# Editing a nanobody against a cyclophilin-like domain

The surface in question runs across strands bearing Gln25, Trp27, Tyr32 and Ser34, a helical turn at Glu58 and Gly59, and a loop around Tyr71. It belongs to a cyclophilin TM1367-like domain-containing protein from an unclassified Planctomycetota bacterium, and the sequence may be just one domain of that protein.

Target: MTATLNDSNTAAELLKILPVDSTAQRWGDEVYFSIPLEAAAEDAQAEVPSGTIAYWPEGQGFCIFFGQTPYSPVNVLGQTDGDASEFSKVGAGDPIRIEKA

Starting nanobody, with 123 residues: QVKLEESGGGSVQAGGSLRLSCAASGHTSGILGMGWFRQVPGKEREGVARIVVKSGYTWYADSVRDRFTISQDNAKNTVYLQMNSLKLEDTAIYYCTLLRRDPDDPTQFVNVWGQGTQVTVSS

Predicted complex (target, then binder):
């Protein structure tokens, strides 16, 4: 699945570290995983719509929301281009990779 | 290894209250957050409440907001879930969860789950 990044500073920093391979975790209707990005909070949001991709500063994590509200405020990075409910098929412990399209 | 021990579950009438406890023991360094999921048989687990250990930021599912309160005692590596105004739909197995970094590979998250404790709300 592809996603469209916004123009935030966090999104720009993310592009510099791609590709990333990690191990997925689940929190309800959210998939998240560790990434090697250190970034401060940037206009962090406590509520996001389904399809939001975001960076979690406290955990240095990449998050994909498809029905879940964030645990703590997240830097919004963009939106998935497809149906984010497809991520309900991702289980904890599954390998996950993000890369430039 | 980190181990989670849940307590406080049981049966209660609708409108009643219960308080769940979850104590973490063993290798407890690097804890990022603790919280609670619940599962009704035949349905997916859903997040109930979570606390970010360092900041104290709390999160609640909309279905429990204003009725449930999560709190922590960091000296004991323990979190509590105070459940008030319980409803029939709160009946589920409640799992304590702990999110930490892997002490052998800090680029990875590790989730630890408790064995679960049954909460039953009856009319």
């Amino acid at each position: 699945m592809t996603a469209t990044l916004n123009d935030s500073n966090t999104a720009a920093e993310l592009l510099k570290i791609l590709p990333v391979d990690s191990t997925a975790q689940r929190w309800g209707d959210e998939v998240y995983f560790s990434i090697p990005l250190e970034a401060a909070a940037e206009d962090a949001q406590a509520e996001v719509p389904s399809g939001t991709i975001a960076y979690w500063p406290e955990g240095q994590g990449f998050c994909i929301f498809f029905g879940q509200t964030p645990y703590s405020p997240v830097n919004v990075l963009g939106q998935t281009d497809g149906d984010a409910s497809e991520f309900s098929k991702v289980g904890a412990g599954d390998p996950i990779r993000i890369e430039k399209a | 290894q980190v181990k989670l021990e849940e307590s406080g579950g049981g049966s209660v009438q609708a409108g009643g209250s219960l308080r769940l406890s979850c104590a973490a023991s063993g290798h407890t360094s690097g804890i990022l957050g603790m919280g609670w999921f619940r599962q009704v048989p035949g349905k997916e687990r859903e997040g109930v409440a979570r606390i970010v250990v360092k900041s104290g930021y709390t999160w609640y599912a909309d279905s429990v907001r204003d009725r449930f309160t999560i709190s922590q005692d960091n000296a004991k590596n323990t979190v509590y879930l105070q459940m008030n105004s319980l409803k029939l739909e709160d009946t589920a197995i409640y799992y304590c969860t702990l999110l930490r970094r892997d002490p052998d590979d800090p680029t990875q998250f590790v989730n630890v789950w408790g064995q679960g404790t049954q909460v039953t709300v009856s009319s």

However plausible they look, all structures and binding effects here are computed, not measured. Numbering is sequential along each chain, not by an antibody scheme. Each candidate edits the incumbent, the best design so far.

## L32D and T107Y

The starting nanobody has no dependable modelled placement, so Leu32 in CDR1 and Thr107 in CDR3 have no known partners. How is binding affected by L32D with T107Y?

Negatively, the prediction says. The candidate also fails to settle on the target, leaving no contacts to explain the decline.

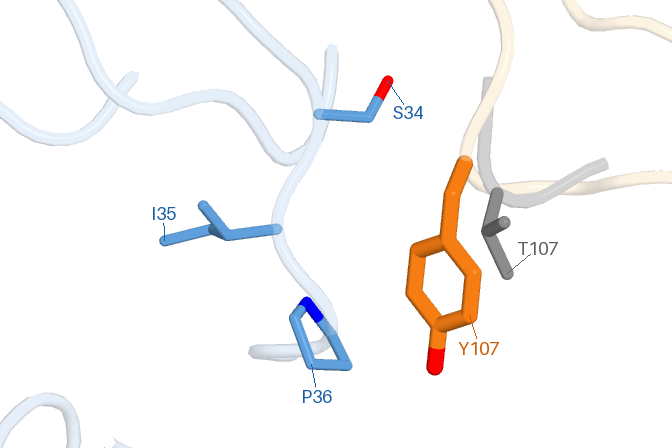
T107Y near the target's Ser34, Ile35 and Pro36, with old side chains gray, new ones orange and target residues blue in the close-ups. Dashes in these pictures mark polar contacts in a single prediction; the discussion ignores those that don't recur across predictions.

## V52T and F109Y

Val52 in CDR2 and Phe109 in CDR3 likewise lack assignable contacts. A quick check on V52T with F109Y: gain, loss or wash?

A predicted gain, and both edits are kept. The nanobody now finds a definite position. Its Tyr109 lies against the target's Gln25, Tyr32, Phe33 and Ser34 and hydrogen-bonds to the Gly59 backbone, while its Thr52 grazes the area around the target's Glu58. Tyrosine's added hydroxyl may anchor the ring, but the two edits cannot be credited separately.

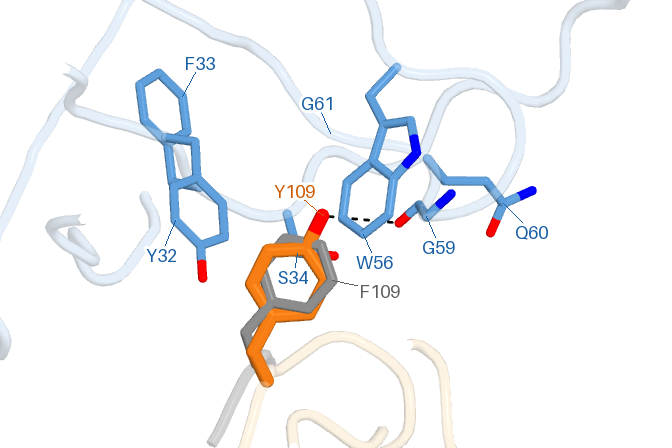
F109Y among target residues including Tyr32, Phe33, Ser34 and Gly59.

## G33A

Gly33 in CDR1 makes no lasting contact. If G33A were the only difference from the incumbent, would binding stay the same?

No, it is predicted to increase, and the edit stays. Alanine makes no lasting contact either, but the binder's Gln108 and Tyr109 gain hydrogen bonds to the target backbone at Thr23 and Gly61, respectively. Binder Leu32 leaves target Trp56. Replacing flexible glycine may steady the loop.

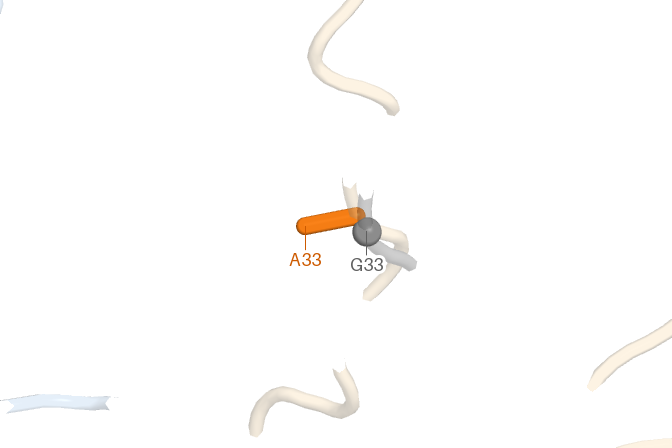
G33A, with no target residue close enough to draw.

## Y57R

Tyr57 in CDR2 rests against the target's Tyr71, Ser72 and Pro73. What does Y57R do to binding?

It lowers it in the model. Arginine keeps only Pro73, and binder Trp59 loses its hydrogen bond to target Thr69. A flat ring probably covers this loop better than a flexible, charged chain.

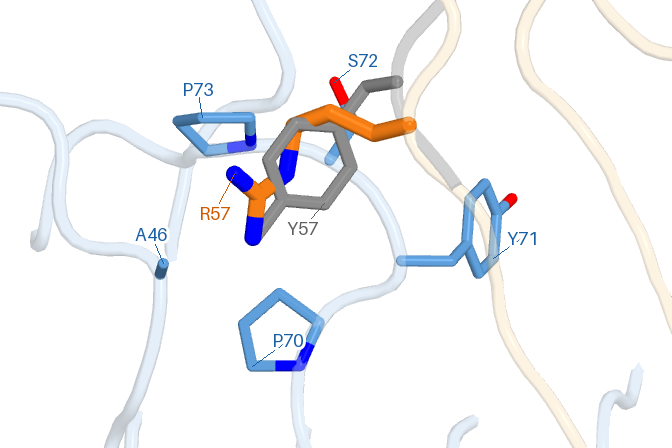
Y57R beside the target's Tyr71, Ser72 and Pro73.

## T58F

Thr58 in CDR2 only brushes the target's Tyr71. Is T58F a gain, a loss or a wash?

A predicted wash, so the incumbent stands. Phenylalanine makes the same glancing contact, while other contacts come and go. The position seems too peripheral to use a larger side chain.

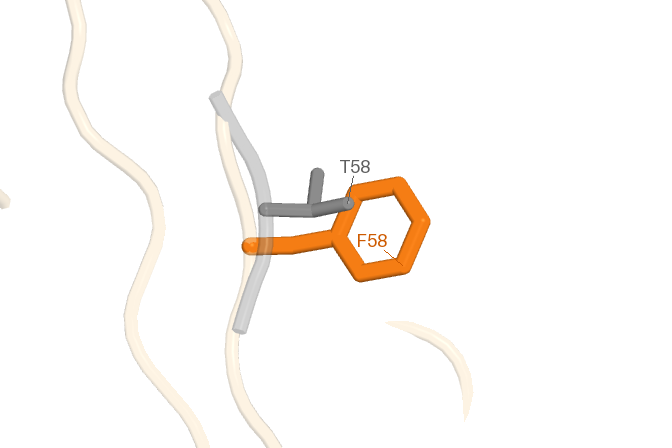
T58F, with no target residue near enough to appear.

## L99K and R101N

In CDR3, Leu99 nestles against the target's Tyr32 and Trp56, and Arg101 hydrogen-bonds to its Ser34, Gln60 and Gly59 backbone. Would binding be unchanged with L99K and R101N?

No, it is expected to fall sharply. The model can no longer place the nanobody reliably. Burying lysine's charge among aromatic rings could be costly, and asparagine may fall short of arginine's partners. Either or both could be responsible.

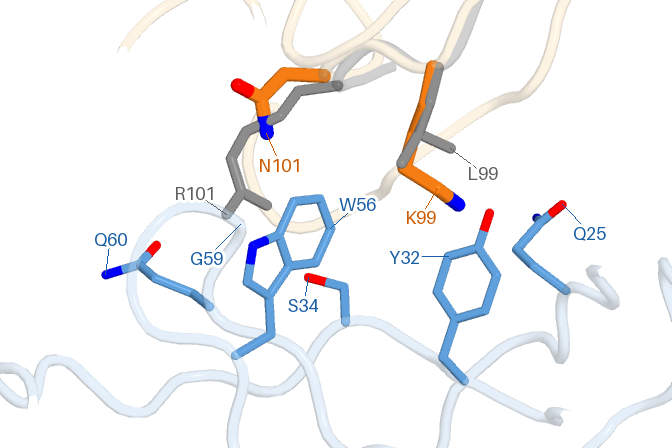
L99K and R101N laid onto the earlier design's pose, near target Tyr32, Ser34, Trp56, Gly59 and Gln60.

## S55E

Ser55 in CDR2 hydrogen-bonds to the target's Glu58 through both side chain and backbone. How does binding respond to S55E?

Negatively, by prediction. The new glutamate still touches Glu58, but the hydrogen bonds are gone. It likely suffers from replacing a hydrogen-bond donor with a negative charge beside another.

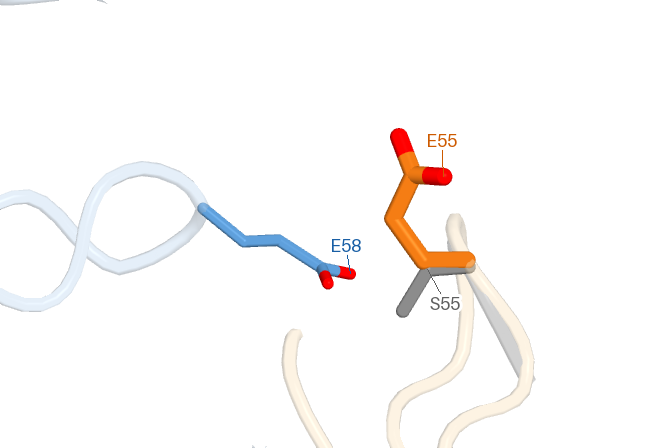
S55E next to the target's Glu58.

## R101Y and V110L

In CDR3, Arg101 bonds to the target's Ser34, Gln60 and Gly59 backbone, while Val110 has no regular partner. R101Y with V110L: gain, loss or wash?

A computed gain, and both are carried forward. Tyr101 retains only the Gly59 bond, and Leu110 stays clear of the target. The contacts do not explain the improvement or reveal which edit supplies it.

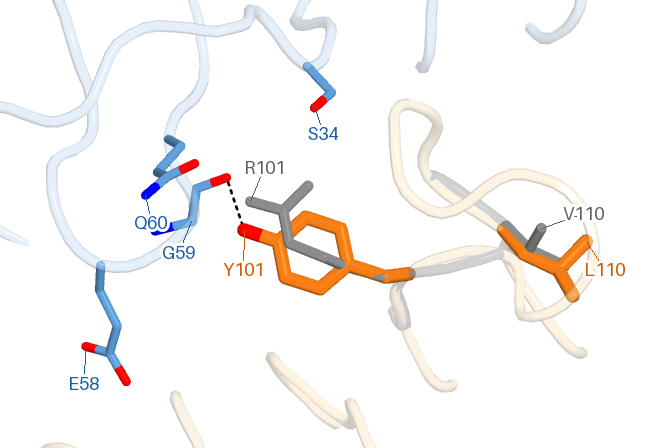
R101Y and V110L with the target's Ser34, Glu58, Gly59 and Gln60.

## Q108L

Gln108 in CDR3 leans on the target's Ser22 and hydrogen-bonds to both Ser22 and Thr23. With Q108L as the sole change, would binding hold level?

Yes, it is predicted to stay about the same, and the edit is not adopted. Leucine touches Ser22 without the hydrogen bonds. Those bonds may be worth little, perhaps because water competes for them.

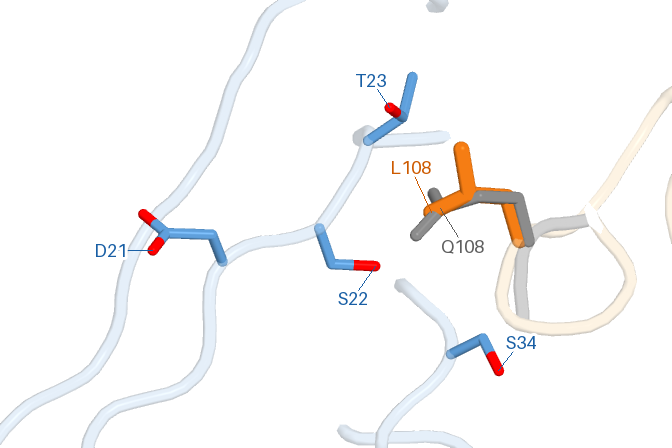
Q108L near the target's Ser22 and Thr23.

## T97D and Q108L

Thr97, at the base of CDR3, skims the target's Trp27, and Gln108 still bonds to its Ser22 and Thr23. How is binding affected by T97D together with Q108L?

Positively, in the model, and both edits join the incumbent. Asp97 has no persistent target contact, and Leu108 again touches Ser22. Binder Thr52 and Leu99 gain contact with target Tyr71 and Gln25, respectively, while binder Arg50 loses a hydrogen bond to target Tyr32. Since Q108L alone was neutral, T97D appears to make the difference, at least in this pairing, perhaps by adjusting the loop's shape.

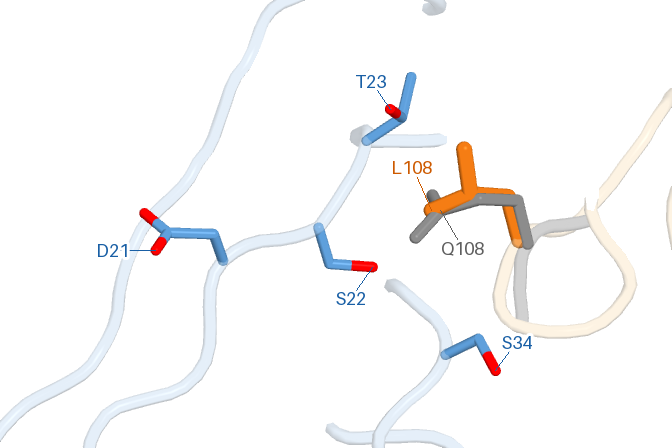
Q108L with the target's Asp21, Ser22, Thr23 and Ser34.

## R50L and Y101N

Arg50 in CDR2 lies along the target's Trp27 and Tyr71, and Tyr101 in CDR3 bonds to its Gly59 backbone. Do R50L and Y101N add up to a gain, a loss or a wash?

A large predicted loss. Leu50 still meets both rings, but Asn101 loses hold of the target. Asparagine may be too short, and leucine cannot offer aromatic rings arginine's attractive positive charge.

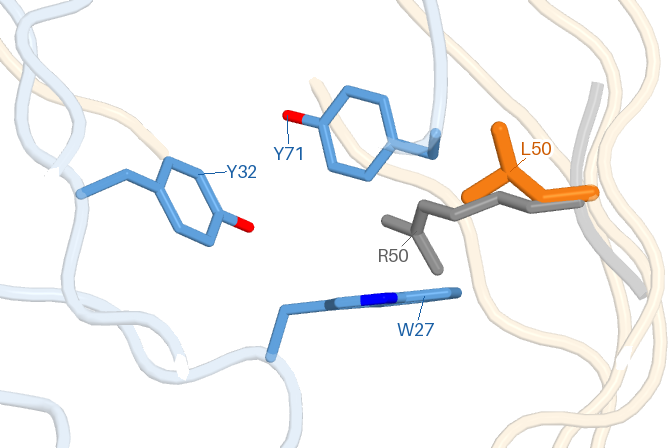
R50L near the target's Trp27, Tyr32 and Tyr71.

## R50L and Y101A

Binder Arg50 still meets target Trp27 and Tyr71, and binder Tyr101 still bonds to target Gly59. Would binding stay put with R50L and Y101A?

No, it is predicted to drop steeply. Leu50 keeps both rings, Ala101 contacts nothing consistently, and binder Leu99 slips off target Gln25 and Tyr32. Position 101 may need reach, but both pairings contain R50L, so the cause remains open.

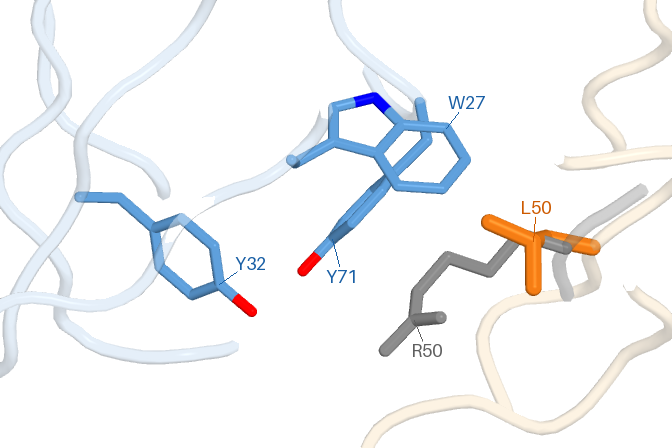
R50L with the target's Trp27, Tyr32 and Tyr71.

## T52K

Thr52 in CDR2 now hydrogen-bonds to the target's Glu58 and sits against its Tyr71. What happens to binding with T52K?

Predicted binding suffers badly, and the nanobody loses its well-defined placement. Although lysine's charge complements glutamate, its long chain probably cannot fit where threonine does.

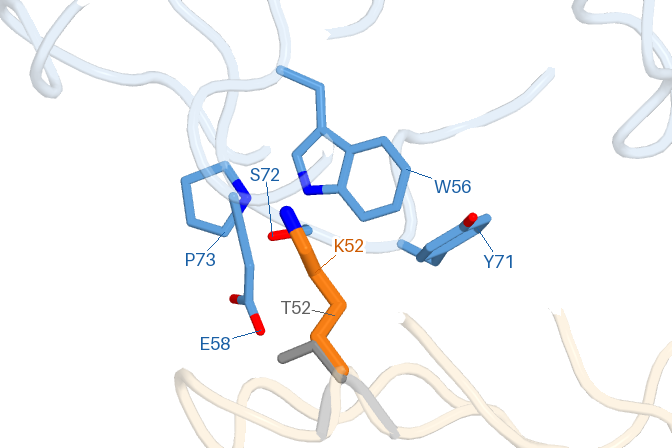
T52K laid onto the earlier design's pose, near target Trp56, Glu58 and Tyr71.

## R50M and Y57V

In CDR2, Arg50 contacts the target's Trp27 and Tyr71, and Tyr57 covers its Tyr71, Ser72 and Pro73. Gain, loss or wash for R50M with Y57V?

A modelled loss. Met50 keeps both ring contacts, but Val57 hardly reaches the loop. As with Y57R, removing the ring seems costly, though R50M may contribute.

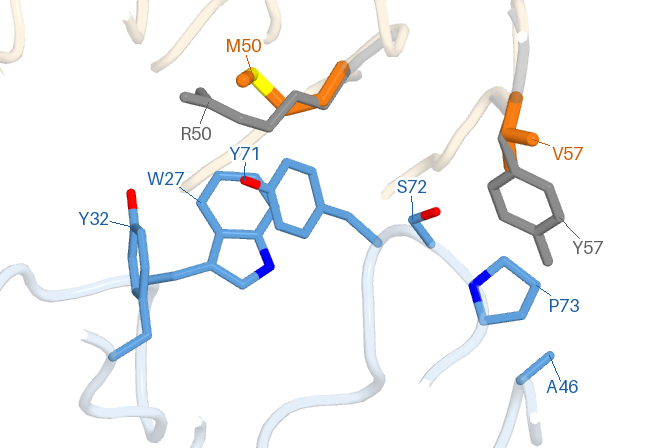
Y57V and R50M near the target's Trp27, Tyr71, Ser72 and Pro73.

## L99F and T107I

In CDR3, Leu99 fits against the target's Gln25, Tyr32 and Trp56, and the Thr107 backbone bonds to its Ser34. If L99F and T107I were the only differences, would binding remain the same?

No, a large decrease is predicted. Phe99 keeps Tyr32 and Trp56 but loses Gln25, and Ile107 preserves the backbone bond. The rigid ring may fit poorly, though isoleucine's effect cannot be separated from it.

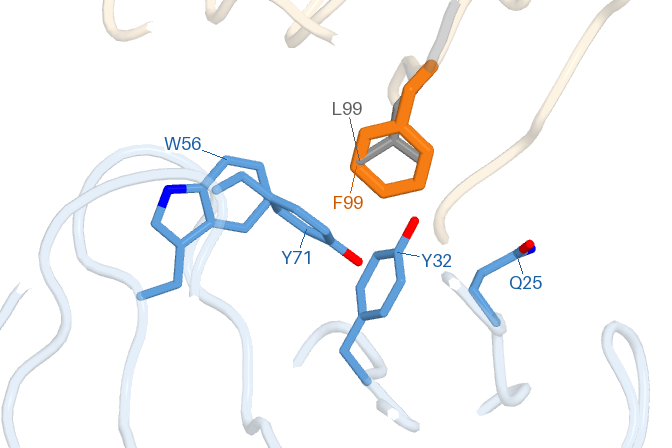
L99F among the target's Gln25, Tyr32, Trp56 and Tyr71.

## N111Q

Asn111 in CDR3 makes faint contact with the target's Gln25. How is binding affected by N111Q?

Positively, according to the prediction, and the edit is kept. The longer glutamine still only grazes Gln25, so contacts do not account for the gain.

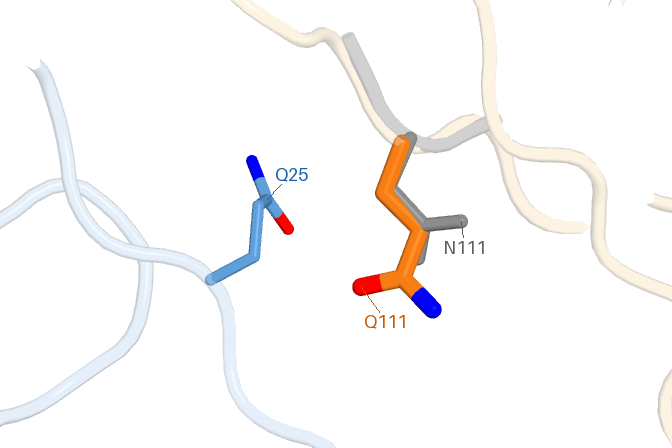
N111Q beside the target's Gln25.

## The resulting design

The best design overall carries G33A, V52T, T97D, R101Y, Q108L, F109Y, V110L and N111Q. It is predicted to bind far better than the start, with a confidently modelled interface.

Final sequence: QVKLEESGGGSVQAGGSLRLSCAASGHTSGILAMGWFRQVPGKEREGVARITVKSGYTWYADSVRDRFTISQDNAKNTVYLQMNSLKLEDTAIYYCDLLRYDPDDPTLYLQVWGQGTQVTVSS

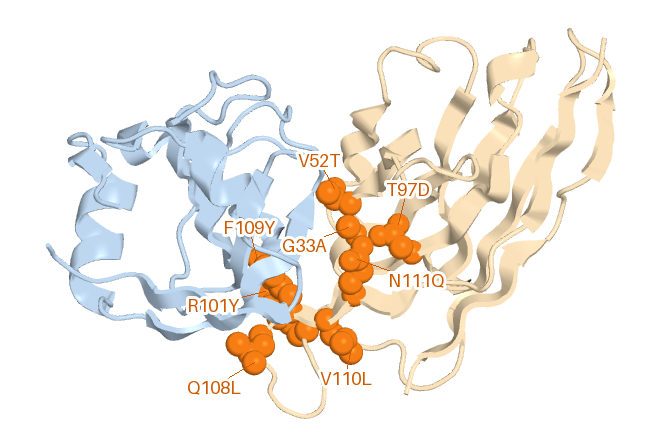
The final complex, with the target pale blue, the binder pale orange and side chains that differ from the start as orange spheres.

## What does this target want from a binder?

In CDR3, the predictions favor tyrosine at 109, spread over the target's Tyr32 to Ser34 strand and bonded to its Gly59 and Gly61 backbone. They also favor leucine at 99 against target Gln25, Tyr32 and Trp56, and a long side chain at 101 that can bond to target Gly59. Position 108 accepts glutamine or leucine.

In CDR2, they favor small hydroxyl side chains at 52 and 55 for target Glu58, and an aromatic ring at 57 over the Tyr71 loop. Binder Arg50 and Trp59 both meet target Trp27 and Tyr71. The binder's Ala33, which finally touches target Tyr71, and its Asp97 and Gln111 seem to help despite little direct contact.

The predictions disfavor lysine at 52, glutamate at 55 and losing the ring at 57. Replacing Arg50 or Leu99, or shortening residue 101, also looks risky, although that evidence comes only from paired edits.